# Editing a nanobody against a Sumerlaeota nucleotidyl transferase domain protein

The target is a polymerase nucleotidyl transferase domain-containing protein from unclassified Candidatus Sumerlaeota.

Target sequence: MTVRNRNIDISDEKIEAFCRKWKIRELSLFGSVLREDFGPESDVDFLVVFAPEANWSLLDVIGAEQELSALLGRPVDLVEKQVVKNSANWIRRRHILNTARTVYDG

Starting nanobody, numbered sequentially along the chain: DVQLVESGGGVVQPGGSLRLSCVASGYSFSYLKFGWYRQAPGKEREKVAHIGRHGSTYYADSAKGRFTISRDESKNTVYLQMNSLRPEDTAAYYCRAGEPGDEESYWGQGTLVTVSS

Predicted starting complex, target first:
């Protein structure tokens, strides 16, 4: 499984280093980055599962988003997988969870 | 449906400041990410600033150091503070809201900023 797809290009080594630093257990792409309507103005959406010991504050999560944004050269949204699982919109919840593409599994 | 209403545009001299506001309604504000875009006459629309759901920010090179995007959950409002304005900042400014994954996105009608001596 590669981080590389048609719409973004970043080495597996950089993704792995990022995930280890931020104690990420699972990182997946979802949304427009996996579709043909992804464009130069689009941000990159990730589903994230942090390790139980991570215990990150909101400021820490902002820092992680900014670091990954710098690596990708575009805005990044780290969406905790639990937020999607708790969404009331079951059609959207199912779609996101079924189409996400895992790029790191620690 | 999300509705976005921009305000705060106007005429200002070079070096001046303006604060744009974008009031969002019709959806959970905390679930949305926001951006400010601008379009000058005869030019393509460009993203100026972005703020994520958690408050992380991203700026175009043309805006870095001069513009600040922020969000206020208590007022369902996103701001663009524009300092050190230049004539080339003259444009219609638009607020955009997006859901995670860009499944849906919403645009305001815009507010005009004119920087002239």
């Amino acid at each position: 499984m590669t981080v590389r797809n048609r719409n973004i290009d970043i080495s597996d080594e950089k993704i792995e280093a990022f995930c280890r630093k931020w104690k990420i257990r699972e990182l997946s792409l979802f949304g427009s980055v996996l579709r043909e309507d992804f464009g130069p103005e689009s941000d990159v959406d990730f589903l994230v599962v942090f390790a139980p010991e991570a215990n990150w504050s909101l400021l820490d999560v902002i820092g992680a988003e900014q670091e990954l944004s710098a690596l990708l050269g575009r805005p990044v949204d780290l969406v905790e997988k639990q937020v999607v699982k708790n969404s009331a919109n079951w059609i959207r919840r199912r779609h996101i969870l079924n189409t996400a593409r895992t790029v790191y599994d620690g | 449906d999300v509705q976005l209403v921009e305000s705060g545009g106007g005429v200002v001299q070079p070096g001046g400041s303006l604060r744009l506001s974008c009031v969002a309604s019709g959806y959970s504000f905390s679930y949305l990410k926001f951006g400010w875009y601008r379009q000058a006459p005869g030019k393509e629309r460009e993203k100026v600033a972005h703020i994520g759901r958690h408050g992380s920010t991203y700026y175009a090179d043309s805006a870095k150091g001069r513009f600040t995007i922020s969000r206020d959950e208590s007022k369902n409002t996103v701001y663009l503070q524009m300092n050190s304005l230049r004539p080339e900042d003259t444009a219609a400014y638009y607020c955009r809201a997006g859901e995670p994954g860009d499944e849906e996105s919403y645009w305001g009608q815009g507010t005009l900023v004119t920087v002239s001596s």

All structures and binding effects here come from computation rather than measurement.

## K33R/D102E

The K33R/D102E candidate is a poorer predicted binder than the starting design, which remains the incumbent. Originally, binder Lys33 in CDR1 forms salt bridges with target Asp43 and Asp45, while binder Asp102 in CDR3 hydrogen-bonds to target Ser32 and Arg35. Both swaps preserve charge, so shape or reach may matter, but the candidate has no reliable pose to inspect.

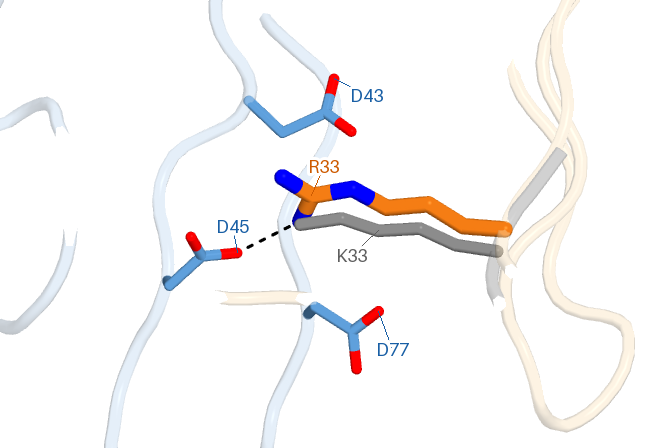
K33R beside target Asp43, Asp45 and Asp77, with the old side chain gray, the new one orange and target residues blue. These views use one predicted model apiece and draw its polar contacts as dashes; the description keeps to bonds found in a majority of the models.

## G55R/G101F

With G55R/G101F, predicted affinity decreases sharply. In the incumbent, Gly55 in CDR2 grazes target Ile62, and the backbone of Gly101 in CDR3 hydrogen-bonds to target Ser32 and Asp45. Bulk at either glycine could disturb its loop, though the candidate's placement is uncertain.

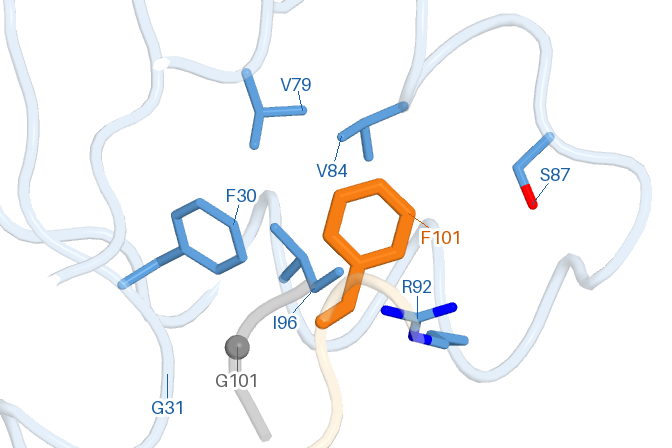
G101F laid onto the earlier design's pose, near target Phe30, Val79 and Arg92.

## Y58N/D102W

The modelled interface deteriorates with Y58N/D102W. The binder gives up a CDR2 ring that rests on target Pro75, and its small, polar Asp102 becomes a bulky aromatic. No dependable pose emerges, and either swap could be responsible.

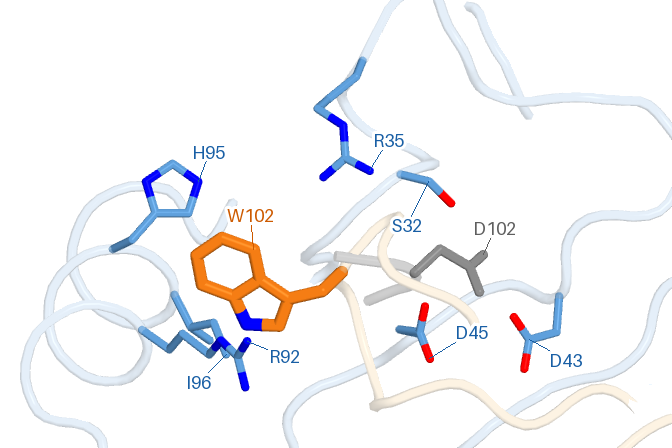
D102W among target Ser32, Arg35, Asp43, Asp45 and Arg92.

## K33H/S56H

K33H/S56H makes a poorer predicted binder. Histidine is mostly neutral, so it probably cannot replace binder Lys33 against the target's aspartates. The other swap removes the CDR2 serine that hydrogen-bonds to target Glu65. Where the new rings would sit is unclear.

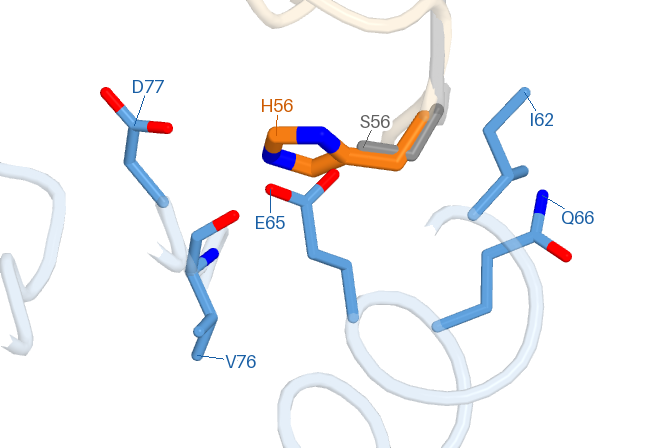
S56H overlaid on the earlier design's pose, beside target Ile62, Glu65 and Gln66.

## Y31R/G101L

Predicted affinity decreases steeply for Y31R/G101L. Binder Tyr31 in CDR1 only brushes target Ser87 and Arg92, so suspicion falls on losing the binder's closely engaged Gly101. That remains an inference, since the swaps come together and yield no trustworthy pose.

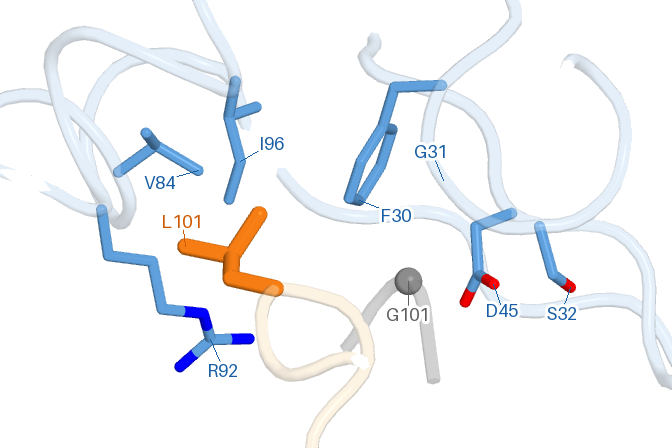
G101L placed on the earlier design's pose, near target Phe30, Ser32 and Asp45.

## G101R/E103W

G101R/E103W is a far poorer predicted binder. Besides replacing binder Gly101, it removes the charge that pairs nearby Glu103 with target Arg35. The complex cannot be modelled with confidence, but aromatic, aliphatic and charged replacements for this glycine have now all accompanied large losses.

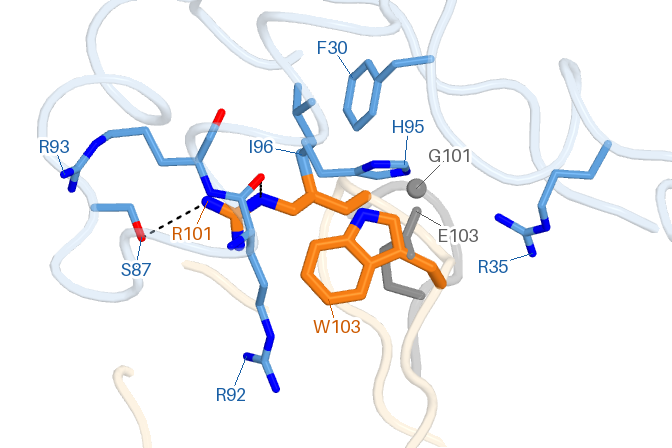
G101R/E103W with target Phe30, Arg35, Arg92 and His95.

## R53I

With R53I, the modelled interface improves greatly, and this candidate becomes the incumbent. Binder Arg53 in CDR2 had a salt bridge to target Asp77, a hydrogen bond to the Leu78 backbone and packing against Val79. Isoleucine trades these for a hydrogen bond from its own backbone to Asp77.

Meanwhile, binder Lys33 gains a salt bridge to target Asp77, and the binder's framework Lys47 packs against target Glu41 while losing a hydrogen bond to that residue's backbone. The shorter, neutral side chain may let the loop settle and free Asp77 to pair with the lysine.

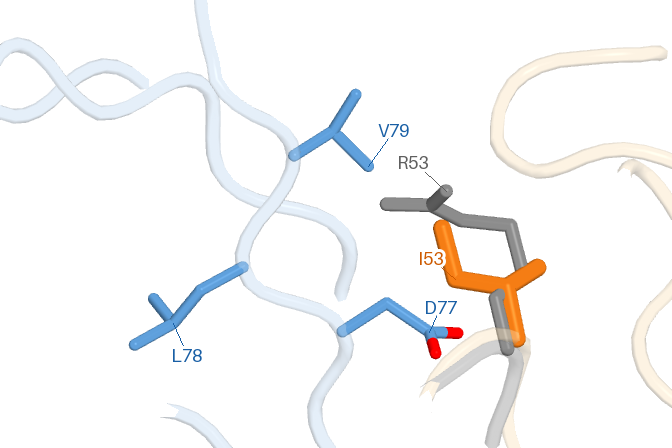
R53I next to target Asp77, Leu78 and Val79.

## S56Y/T57S

Against the new incumbent, S56Y/T57S decreases predicted affinity substantially. Binder Tyr56 lies against target Ile62 and Gln66 but lacks serine's hydrogen bond to Glu65, and binder Ser57 makes no lasting contact. Binder Lys47 also loses contacts with target Glu41, as does binder Tyr58 with target Arg74, suggesting that the nanobody shifts.

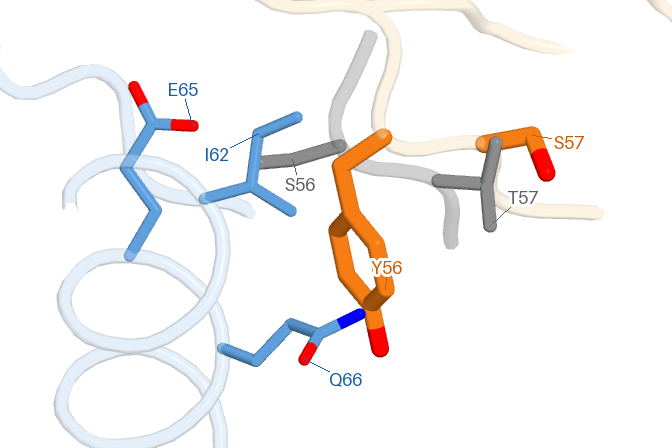
S56Y/T57S alongside target Ile62, Glu65 and Gln66.

## H54R/S56N

The modelled interface deteriorates badly under H54R/S56N. In the incumbent, His54 nestles against Leu58, Val61 and Glu65 on a target helix, and both it and binder Ser56 hydrogen-bond to that glutamate. A long, charged arginine may suit this partly greasy patch poorly, although there is no credible pose to confirm it.

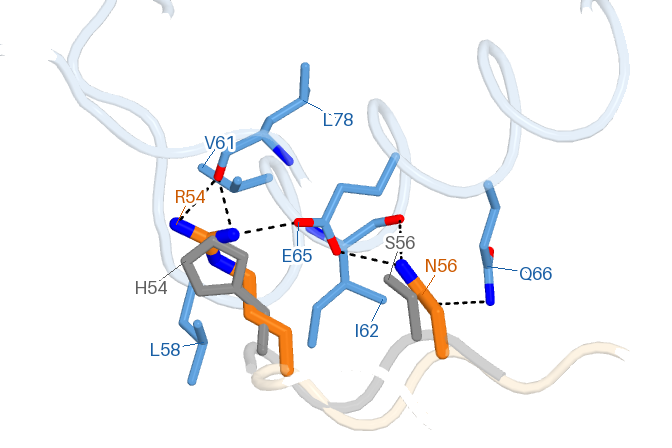
H54R/S56N with target Leu58, Val61, Ile62 and Glu65.

## T57P/Y58F

T57P/Y58F is a better predicted binder, and both swaps join R53I in the incumbent. Binder Phe58 keeps tyrosine's packing against target Arg74 and Pro75 and extends it to Gly73. Binder Pro57, like the threonine before it, only skims target Gln66, while binder Lys47 regains its hydrogen bond to the target Glu41 backbone. Proline may stiffen CDR2, or the less polar ring may fit more snugly; their contributions cannot be separated.

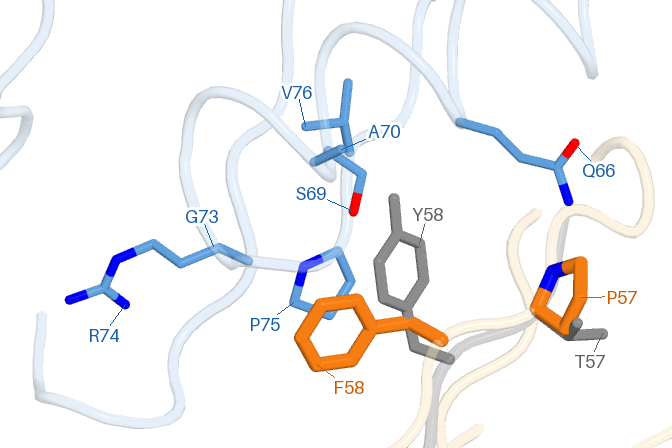
T57P/Y58F near target Gln66, Gly73, Arg74 and Pro75.

## Y31K/E103R

Predicted affinity increases with Y31K/E103R, so both swaps carry forward. Binder Arg103 still leans on target Arg35, despite their like charges, and adds a salt bridge to target Asp37. Binder position 31 has no persistent contact before or after. The new bridge is therefore the likelier explanation, though it is not tested alone.

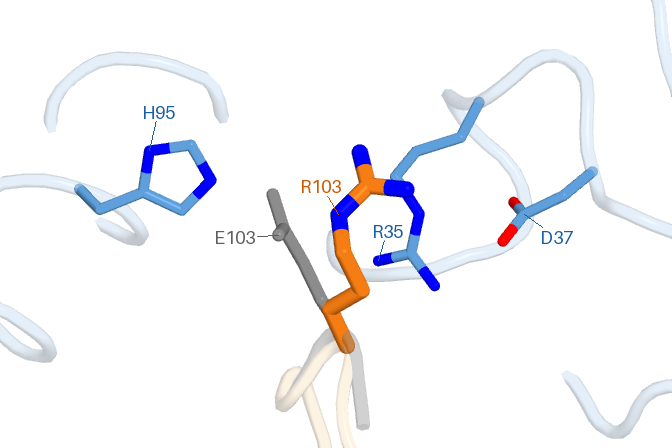
E103R beside target Arg35, Asp37 and His95.

## F58V/D102E

F58V/D102E gives a poorer predicted binder. Valine retains contact with target Pro75 but no longer reaches Gly73 or Arg74. By now, the incumbent's Asp102 forms a salt bridge with target Arg92, and glutamate preserves it, which points tentatively to the missing ring as the cost.

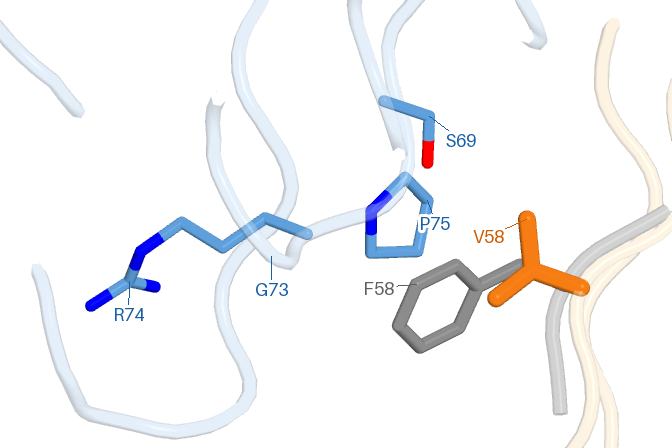
F58V with target Gly73, Arg74 and Pro75.

## I53L/F58P

With I53L/F58P, the modelled interface deteriorates severely. Proline removes the binder's ring from the target's Gly73 to Pro75 loop, and leucine might disturb the backbone hydrogen bond from binder position 53 to target Asp77. Without a reliable pose, both explanations are conjecture.

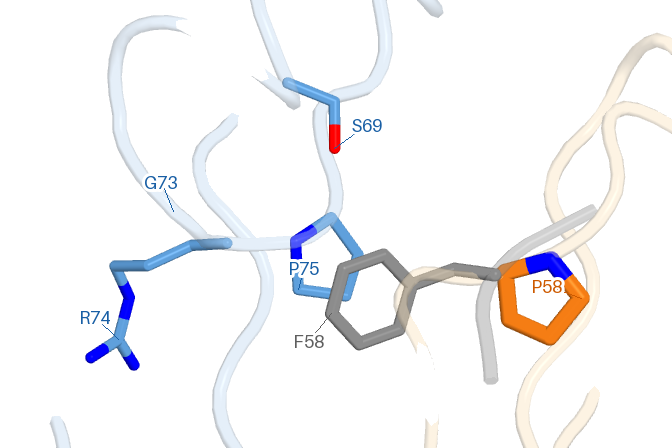
F58P near target Ser69, Gly73, Arg74 and Pro75.

## S56Y

On its own, S56Y decreases predicted affinity sharply. The binder's tyrosine spreads across target Ile62, Glu65, Gln66 and Ser69, but the hydrogen bond to Glu65 disappears. Broader contact apparently cannot replace a small, well-placed hydroxyl.

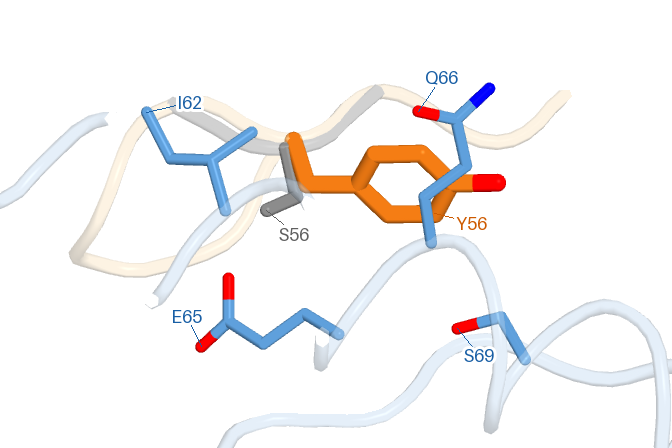
S56Y beside target Ile62, Glu65, Gln66 and Ser69.

## D102Y

D102Y is a much poorer predicted binder. The salt bridge to target Arg92 gives way to simple packing, and binder Arg103 loses contact with target Arg35. This lone swap suggests that negative charge at binder position 102 helps hold CDR3 in place.

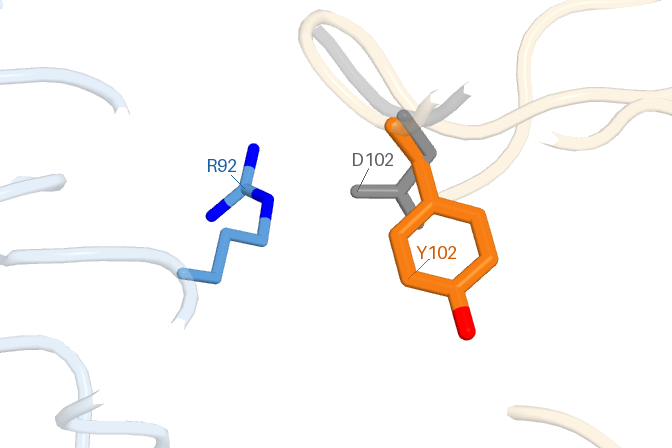
D102Y next to target Arg92.

## G52R/D102G

For G52R/D102G, predicted affinity decreases greatly. Binder Gly52 lies just within reach of target Asp77, where arginine offers a complementary charge but may lack room. Glycine at binder position 102, meanwhile, cannot form a salt bridge to target Arg92. The candidate's own contacts remain unresolved.

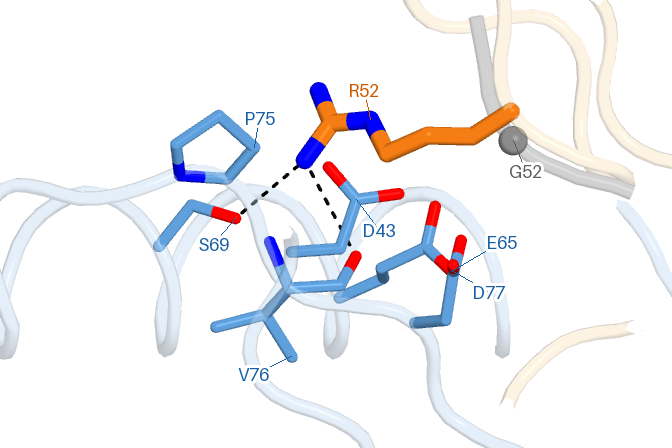
G52R among target Asp43, Glu65, Pro75 and Asp77.

## F58T/G101D

The modelled interface deteriorates heavily with F58T/G101D. The binder loses its Phe58 ring and gains an acid where the Gly101 backbone hydrogen-bonds to target Asp45. Lost packing and charge repulsion are both plausible, but no convincing pose distinguishes them.

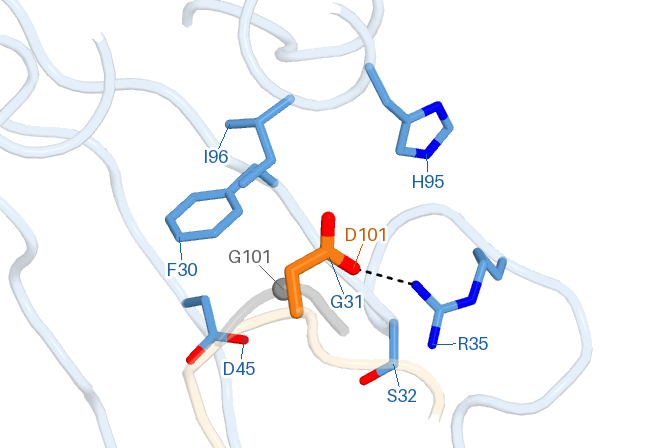
G101D near target Phe30, Ser32, Arg35 and Asp45.

## Y31K/R53I/T57P/Y58F/E103R

The best design combines Y31K/R53I/T57P/Y58F/E103R. It is a far better predicted binder than the starting nanobody, with a confidently modelled interface.

Final sequence: DVQLVESGGGVVQPGGSLRLSCVASGYSFSKLKFGWYRQAPGKEREKVAHIGIHGSPFYADSAKGRFTISRDESKNTVYLQMNSLRPEDTAAYYCRAGEPGDRESYWGQGTLVTVSS

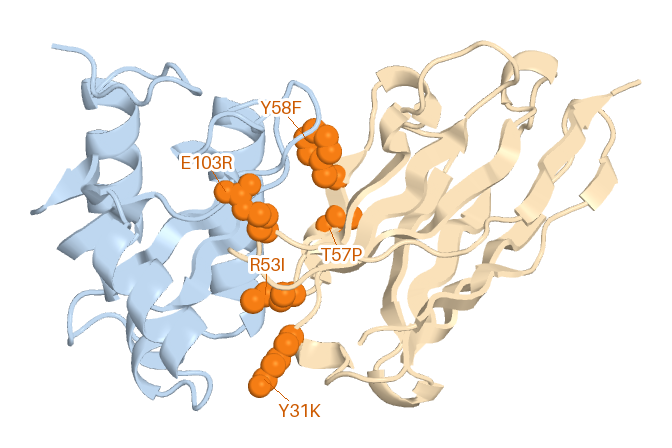
The whole final complex, with the target pale blue, the binder pale orange and side chains that differ from the start as orange spheres.

## What this target wants from a binder

In the binder's CDR2, the predictions favor isoleucine over arginine at 53, the only gain traced to a single swap. They favor keeping His54 and a small Ser56 to hydrogen-bond with target Glu65, and pairing binder Pro57 with an aromatic Phe58 that covers the target's Gly73 to Pro75 loop.

Elsewhere, they favor complementary charges: binder Lys33 against target Asp43 and Asp45, binder Glu99 and Asp102 against target Arg92, and binder Arg103 against target Asp37. Binder Lys47, His50 and Pro100 also support the modelled interface, though no swap tests them.

The clearest things to avoid are tyrosines at binder positions 56 and 102, each of which sharply lowers predicted affinity alone. Paired swaps also argue, less directly, against removing the binder's ring at 58, replacing its Lys33 or adding side chains to its interface glycines, especially Gly101.